# Designing a minibinder against a putative pre-16S rRNA nuclease

Target, a bacterial putative pre-16S rRNA nuclease: MKYLSIDYGAKRVGLAVSDPLGAMAFPLGTIHRTTRDALFAELLRIITKENIEAVVVGLPLSHDTGPNQVQGEQEQLIVRQVKNFAASLGRRIDLPIHLVDEYLTTQEAVARLRESGVSGKRISQVKDAHAAVCILESFLASQKP

Starting binder: GEEEEKEEIEKRLEKFARGLSKKMPKEPRKALLDFIKEHFKKLDPDLFEVLFLSFERFVKRQKKKQ

The predicted pose of the binder on its target:
Amino acid sequence: MKYLSIDYGAKRVGLAVSDPLGAMAFPLGTIHRTTRDALFAELLRIITKENIEAVVVGLPLSHDTGPNQVQGEQEQLIVRQVKNFAASLGRRIDLPIHLVDEYLTTQEAVARLRESGVSGKRISQVKDAHAAVCILESFLASQKP
Amino acid sequence: GEEEEKEEIEKRLEKFARGLSKKMPKEPRKALLDFIKEHFKKLDPDLFEVLFLSFERFVKRQKKKQ
């Protein structure tokens, strides 16, 4: 099964794709800030062009912030935005949409880029696509023992 | 240059192919390698290192399953 994974963000949307058998995850790219309609149009175009059969959407990790409610509120807002995005996408496509709610941190994805020698400036350019790869890898691992 | 980058890509792909498990059947292996070759053709060069990290993680996971 060929998957598209989505790391949904307010400014950028990171994308990754699997091979047709769902064995491995590959970076696809990043959609930069556009209108809501343009984002969905681009996603639908990609889904058709890449012959996508199912979609995986990453939910950001939540964490306890103790007495500082501001960080907790921002994380809850982001989770709500991602769920609303997934619901809107589900109304536009006739494909299964999976939410990955146990995914590992973006910090681990960024750390791997740094260890491979990717410069700090370049990390900011590619981190969203790499996060989408990590989301998809986690999902694919959960599908097989 | 561009020719040196192309040689590096082929070297990394060959290393990945050698790292794949011999237990992997020929047809799925060829299908995966063919997909990777086509994906490189359209992939933004800024993302090549992200793809190489995926190679390393995939090979490592296959070794653990053996």
């Amino acid at each position: 099964m060929k998957y598209l994974s989505i790391d949904y963000g307010a400014k950028r949307v990171g994308l990754a794709v699997s091979d047709p058998l769902g064995a491995m995850a590959f970076p696809l790219g990043t959609i930069h800030r556009t209108t809501r309609d343009a984002l969905f149009a681009e996603l639908l175009r990609i889904i058709t062009k890449e012959n996508i059969e199912a979609v995986v959407v990453g939910l950001p990790l939540s964490h306890d912030t103790g007495p500082n409610q501001v960080q907790g509120e921002q994380e809850q807002l982001i989770v709500r935005q991602v769920k609303n995005f997934a619901a809107s996408l589900g109304r536009r496509i006739d494909l299964p949409i999976h939410l990955v709610d146990e995914y590992l941190t973006t910090q681990e994805a960024v750390a791997r880029l740094r260890e491979s020698g990717v410069s700090g400036k370049r990390i900011s350019q590619v981190k969203d696509a790499h996060a989408a790869v990590c989301i998809l890898e986690s999902f694919l691992a959960s599908q097989k023992p | 240059g561009e020719e040196e980058e192309k040689e590096e890509i082929e070297k990394r792909l060959e290393k990945f192919a050698r790292g794949l498990s011999k237990k992997m059947p020929k047809e799925p292996r060829k299908a995966l390698l063919d997909f990777i070759k086509e994906h490189f053709k359209k992939l933004d060069p800024d993302l090549f290192e992200v793809l190489f990290l995926s190679f390393e993680r995939f090979v490592k996971r296959q070794k653990k399953k053996q």

All structures and binding outcomes here are computational predictions, not measurements.

## Histidine 39 to phenylalanine, lysine 42 to arginine, serine 54 to alanine, phenylalanine 55 to valine

In the binder's second helix, His39 touches target Phe26 and hydrogen-bonds to Pro27's backbone, while Lys42 pairs with target Glu50. In its third, Ser54 grazes the target and Phe55 meets target Met24.

These swaps are predicted to stabilize the complex, and the variant becomes the reference for comparison. Phe39 covers target Val17, Phe26 and Pro27, and Arg42 keeps the salt bridge. This nonpolar patch may favor a hydrophobic ring over a hydrogen bond, though no swap is isolated.

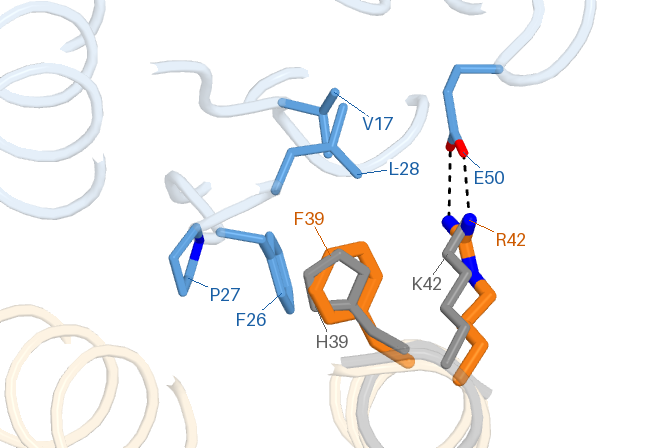
Histidine 39 to phenylalanine and lysine 42 to arginine, old side chains gray and new orange, with target Val17, Phe26, Pro27 and Glu50 in blue. Only one of the repeated predictions is pictured each time, with dashes for its possible hydrogen bonds; the description keeps to bonds found in a majority of the models.

## Leucine 32 to tryptophan, leucine 53 to isoleucine, arginine 57 to glutamine, arginine 61 to alanine

Leu32 touches target Asp19 and Met24, and Leu53 target Ser116. Arg57 bonds with target His130 and Glu137, the latter also brushed by Arg61.

The modelled interface deteriorates sharply. Ile53 gains contacts, but Trp32 loses target Met24 and neutral Gln57 makes neither bond, plausibly a costly loss.

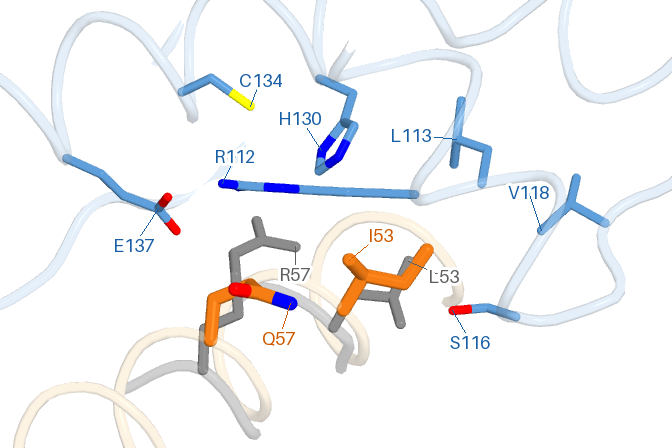
Leucine 53 to isoleucine and arginine 57 to glutamine, with target Ser116, His130 and Glu137.

## Leucine 51 to alanine, leucine 53 to phenylalanine, glutamine 62 to glutamate

Leu51 rests against target Phe26 and Pro27, Leu53 meets target Ser116, and Gln62 skims target Lys144.

This variant is predicted to destabilize the complex. Ala51 no longer reaches target Phe26 and Phe53 finds no new partner, so reduced hydrophobic burial may contribute.

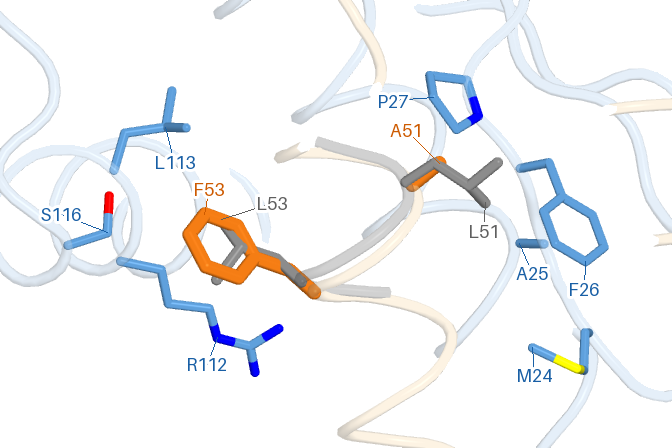
Leucine 53 to phenylalanine and leucine 51 to alanine, with target Phe26, Pro27 and Ser116.

## Phenylalanine 35 to alanine, arginine 57 to glutamine

Phe35 covers target Asp19, Pro20 and Phe26, while Arg57 bonds with target His130 and Glu137.

A large destabilization is predicted. Ala35 hardly reaches the target, and Gln57 retains only target Arg112. Losing either the ring or the salt bridge could be responsible.

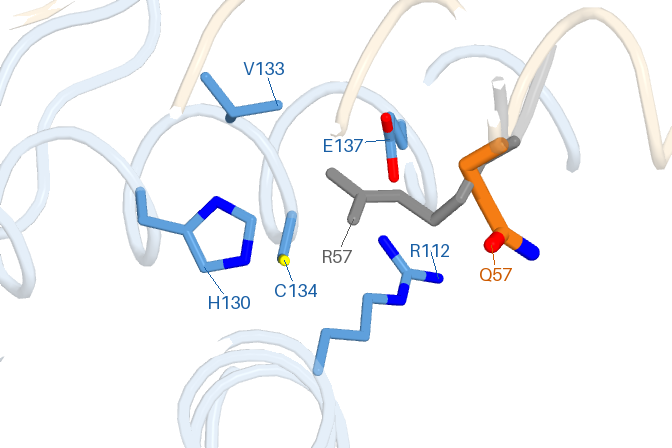
Arginine 57 to glutamine, with target Arg112, His130 and Glu137.

## Phenylalanine 39 to tyrosine, alanine 54 to isoleucine

Phe39 spans target Val17, Phe26 and Pro27. Ala54 sits lightly against target Met24, Ala25, Val133 and Glu137.

The modelled interface deteriorates greatly. Tyr39 trades target Val17 for a hydrogen bond to Pro27's backbone. Ile54 reaches target Pro27 and Val133, but binder Leu43 and Leu51 lose that proline, suggesting that the added bulk displaces neighbors.

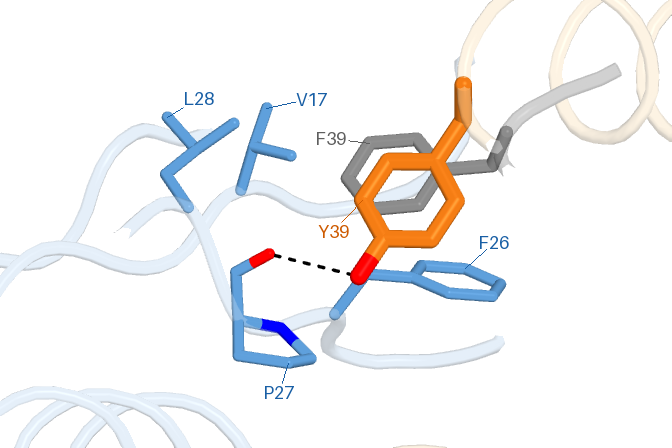
Phenylalanine 39 to tyrosine, with target Val17, Phe26 and Pro27.

## Arginine 42 to glutamine, arginine 61 to proline

Arg42 forms a salt bridge with target Glu50, and Arg61 brushes target Glu137.

Together the swaps are predicted to destabilize the complex severely. Gln42 loses the bridge, and Pro61, lacking a backbone amide hydrogen, may distort the third helix.

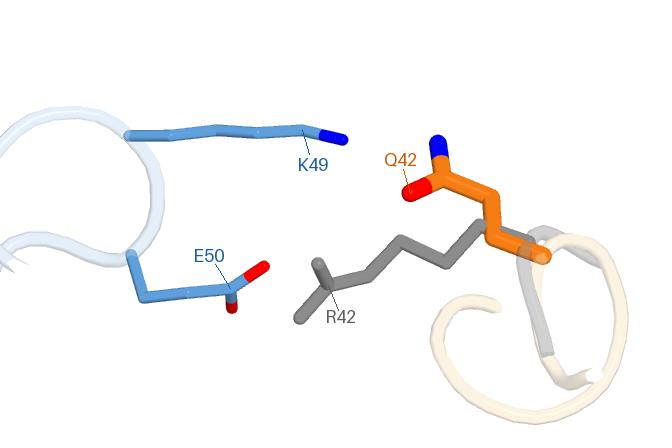
Arginine 42 to glutamine, with target Lys49 and Glu50.

## Leucine 13 to histidine, phenylalanine 16 to valine, phenylalanine 35 to tyrosine, glutamate 56 to lysine

Of these residues, only Phe35 steadily touches the target, at Asp19, Pro20 and Phe26.

Here the modelled interface deteriorates. Tyr35 adds a hydrogen bond to target Lys2, while binder Arg57 loses its bond to target His130. The other swaps make no steady contact and might instead disturb the binder's fold.

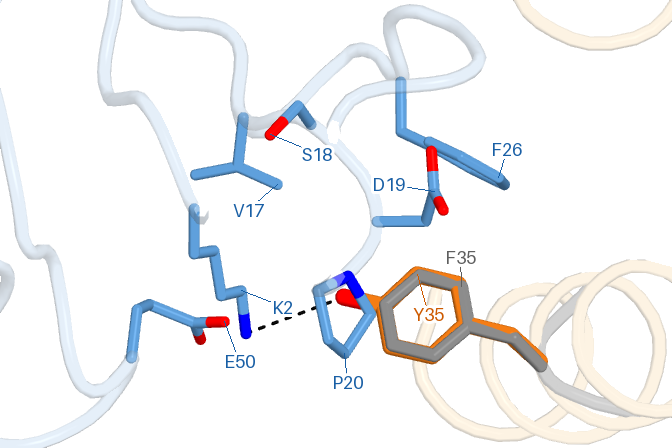
Phenylalanine 35 to tyrosine, with target Lys2, Asp19, Pro20 and Phe26.

## Phenylalanine 35 to tyrosine, aspartate 46 to proline, valine 55 to phenylalanine

Phe35 lies over target Asp19, Pro20 and Phe26, Asp46 grazes target Val126, and Val55 meets target Met24.

The modelled interface improves, making this the new reference. Tyr35 keeps the ring contacts and again bonds to target Lys2, while Phe55 stays against target Met24. Pro46 sits at the start of the third helix, where proline is usually well tolerated. Any of them could contribute.

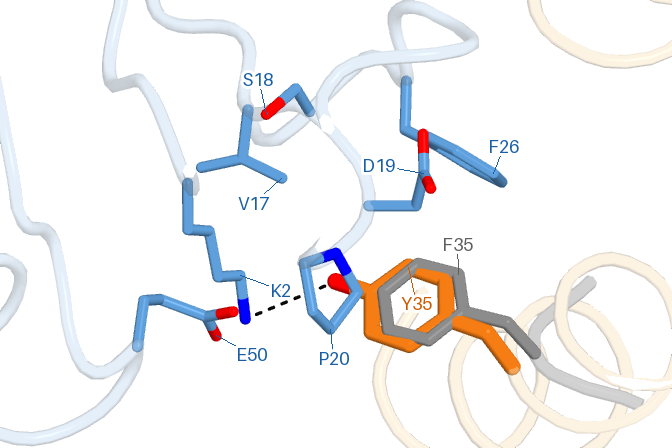
Phenylalanine 35 to tyrosine, with target Lys2, Asp19, Pro20 and Phe26.

## Proline 46 to threonine, leucine 51 to isoleucine, phenylalanine 55 to tryptophan, phenylalanine 58 to asparagine

Pro46 makes only glancing contact. Leu51 touches target Phe26 and Pro27, and both phenylalanines meet target Met24.

The variant is predicted to destabilize the complex greatly, and no reliable binding arrangement emerges. Polar asparagine may suit the methionine poorly, but there are no contacts to check.

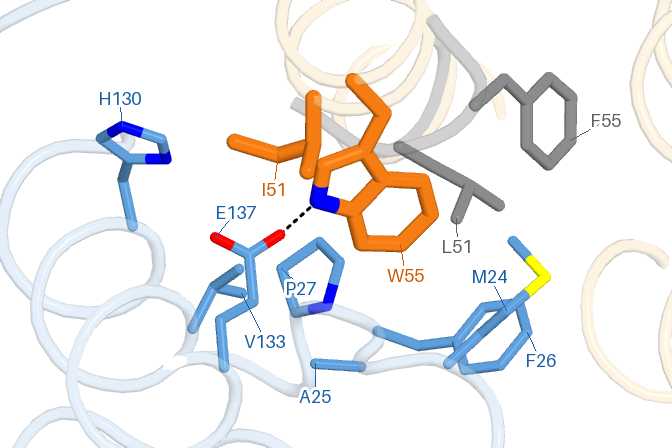
Leucine 51 to isoleucine and phenylalanine 55 to tryptophan, with target Met24, Phe26 and Pro27.

## Alanine 54 to isoleucine, phenylalanine 55 to leucine

Ala54 skims target Met24, Ala25 and Glu137, while Phe55 rests against that methionine.

The modelled interface deteriorates, although Ile54 reaches target Pro27 and Val133 and Leu55 retains Met24. Both variants with Ile54 have fared worse, hinting that space there is tight.

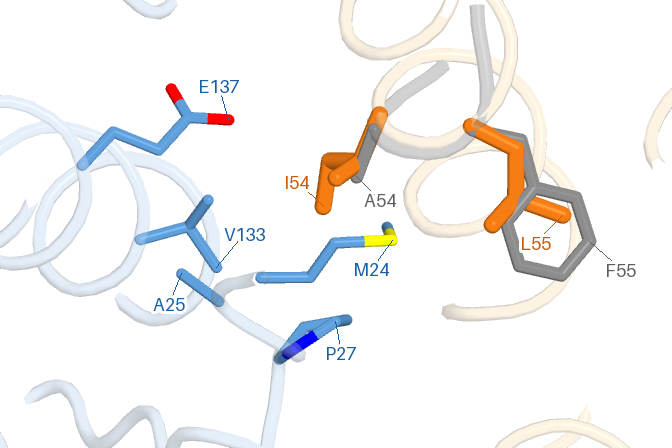
Alanine 54 to isoleucine and phenylalanine 55 to leucine, with target Met24, Pro27 and Val133.

## Leucine 32 to phenylalanine, glutamate 49 to alanine

Leu32 touches target Asp19 and Phe26, and Glu49 leans on target Val118.

Marked destabilization is predicted. Phe32 exchanges target Phe26 for Met24, Ala49 scarcely reaches the target, and binder Tyr35 loses its hydrogen bond. The larger ring may shift the second helix.

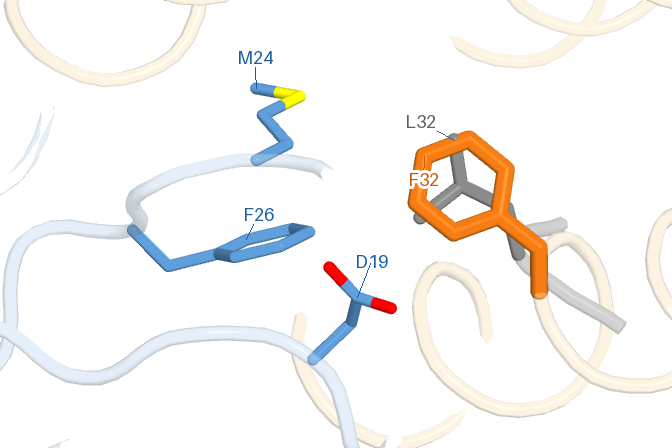
Leucine 32 to phenylalanine, with target Asp19, Met24 and Phe26.

## Isoleucine 36 to tyrosine, glutamate 49 to aspartate, arginine 61 to glutamate

Ile36 touches target Phe26, Glu49 meets target Val118, and Arg61 lies near the like-charged target Lys144.

These swaps are predicted to destabilize the complex. Yet Asp49 gains a salt bridge to target Arg122 and Tyr36 keeps target Phe26, so the contacts offer little explanation.

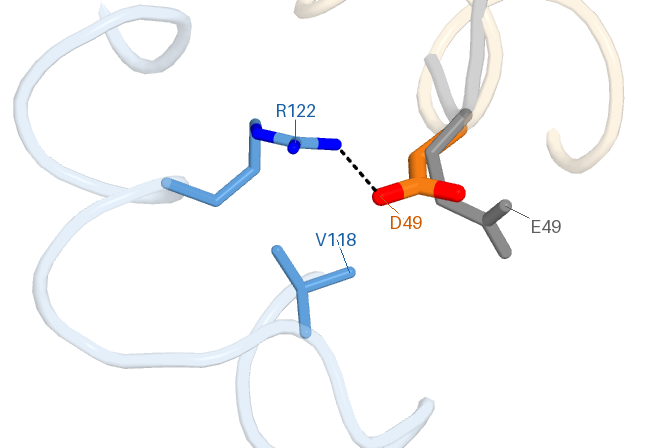
Glutamate 49 to aspartate, with target Val118 and Arg122.

## Glutamate 49 to alanine, leucine 51 to methionine, leucine 53 to isoleucine

On the target, Glu49 touches Val118, Leu51 meets Phe26 and Pro27, and Leu53 meets Leu113 and Ser116.

Predicted stability is essentially unchanged, and the reference stays. Met51 keeps target Phe26 and Ile53 keeps its partners, so similar hydrophobic residues seem acceptable. Ala49 is tolerated here, pointing toward Phe32 as the earlier liability.

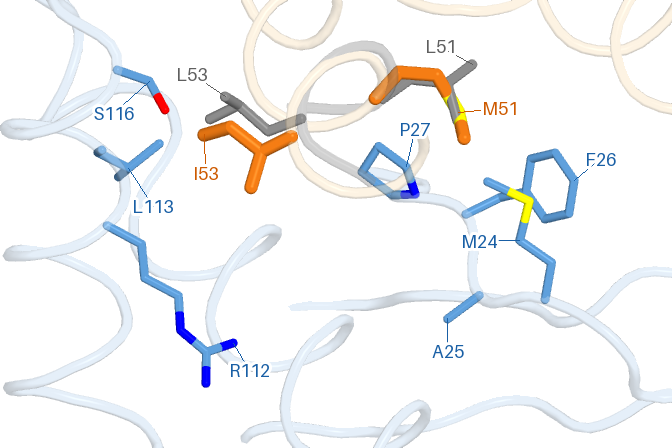
Leucine 51 to methionine and leucine 53 to isoleucine, with target Phe26, Pro27, Leu113 and Ser116.

## Leucine 47 to alanine, glutamate 49 to leucine, alanine 54 to isoleucine, arginine 61 to proline

Leu47 contacts target Pro27 and Val126, and Glu49 target Val118. Ala54 touches only lightly, and Arg61 neighbors target Lys144.

The modelled interface deteriorates badly. Ala47 nearly loses both partners, probably leaving a gap, while Ile54 and Pro61 recur from earlier destabilized variants.

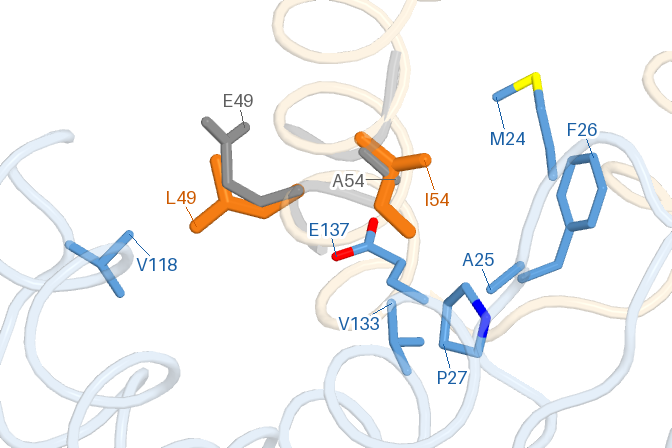
Alanine 54 to isoleucine and glutamate 49 to leucine, with target Val118 and Val133.

## Glutamate 49 to tyrosine, phenylalanine 55 to arginine

Glu49 rests against target Val118, and Phe55 against target Met24.

The pair is predicted to destabilize the complex strongly. Tyr49 adds a hydrogen bond to target Arg122, but Arg55 largely withdraws from the methionine, which probably needs a nonpolar partner.

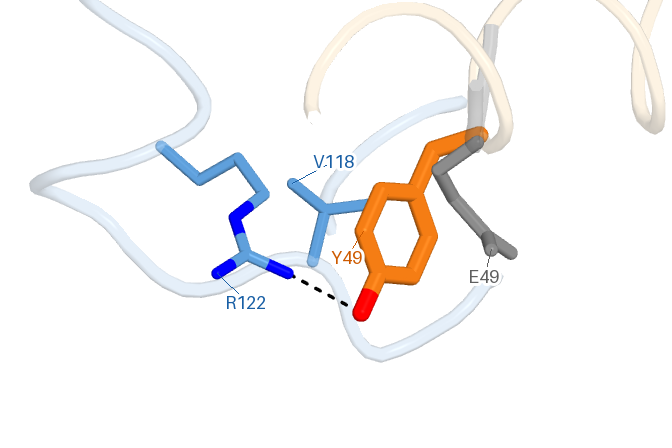
Glutamate 49 to tyrosine, with target Val118 and Arg122.

## Arginine 42 to glutamate, leucine 47 to glycine

Arg42 pairs with target Glu50, while Leu47 covers target Pro27 and Val126.

The modelled interface deteriorates steeply. Glu42 now faces a like charge, and Gly47 gives up hydrophobic contact and may loosen the helix. Both probably hurt.

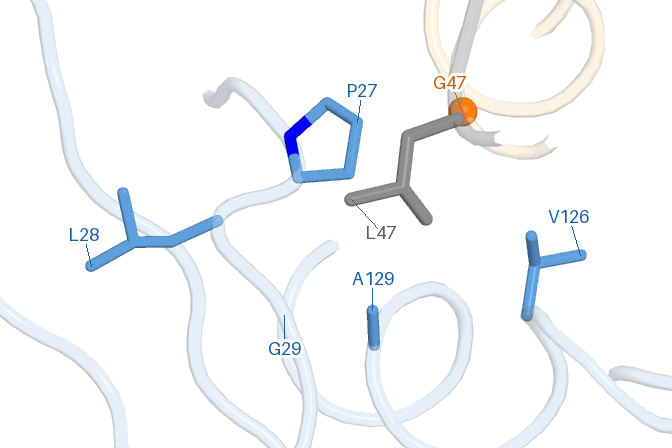
Leucine 47 to glycine, with target Pro27 and Val126.

## Phenylalanine 16 to tyrosine, leucine 43 to tyrosine, leucine 47 to valine, phenylalanine 58 to leucine

Phe16 brushes target Met24, loop residue Leu43 joins Leu47 at target Pro27, and Phe58 covers target Ala23 and Met24.

Severe destabilization is predicted, and the binder finds no dependable placement. Reshaping several hydrophobic contacts at once may spoil the fit, but the cause remains unresolved.

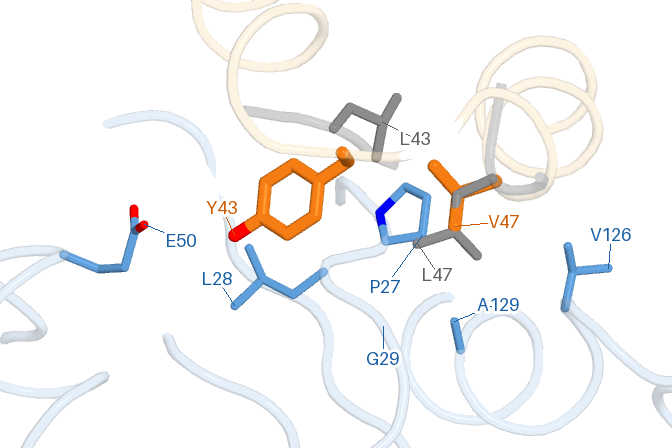
Leucine 47 to valine and leucine 43 to tyrosine, with target Pro27 and Val126.

## Proline 28 to glutamate, isoleucine 36 to alanine

Both lie in the second helix, where Pro28 has no steady target contact and Ile36 touches target Phe26.

The modelled interface improves, and this variant becomes the reference. Ala36 still meets target Phe26, Glu28 grazes target Leu21, and binder Phe16 settles against target Met24. A smaller residue at 36 may let the helix sit more comfortably, though the contacts leave this uncertain.

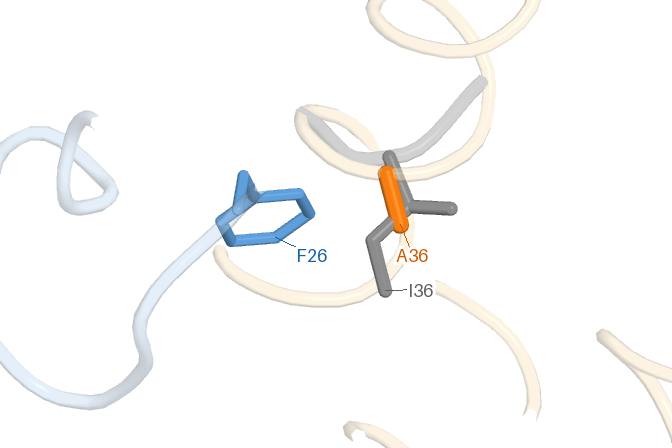
Isoleucine 36 to alanine, with target Phe26.

## The resulting design

The last variant is the best overall, with a confidently modelled complex predicted to be much more stable than the starting one.

Final binder: GEEEEKEEIEKRLEKFARGLSKKMPKEERKALLDYAKEFFKRLDPPLFEVLFLAFERFVKRQKKKQ

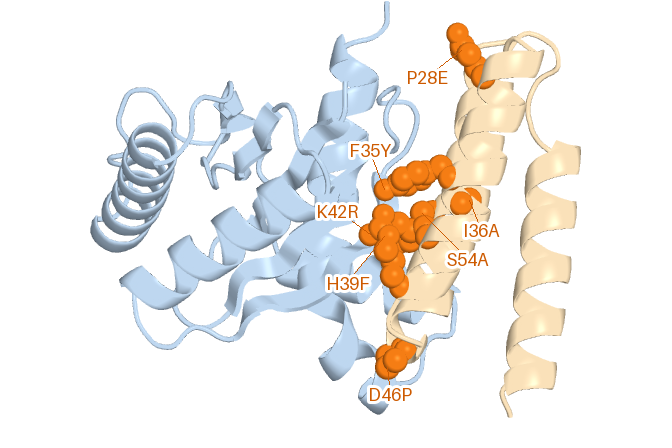
The final complex, target pale blue and binder pale orange, with side chains that differ from the start as orange spheres.

## What this target wants

The predictions favor hydrophobic coverage of target Met24, Phe26 and Pro27. Binder Leu32, Tyr35, Phe39 and Leu51 gather around Phe26, and Leu43, Leu47 and Val50 around Pro27. Phe16, Phe55 and Phe58 cover Met24, and binder Tyr35 also hydrogen-bonds to target Lys2.

They also favor positive side chains at binder positions 42 and 57, facing target Glu50 and Glu137, and small ones at 36 and 54.

Because swaps came in groups, the warnings are inferences: avoid aromatics at binder position 32, shrinking 35 or 47, bulk at 54, charge at 55 and proline at 61. New polar contacts from position 49 to target Arg122 are not enough, in these predictions, to offset the accompanying swaps.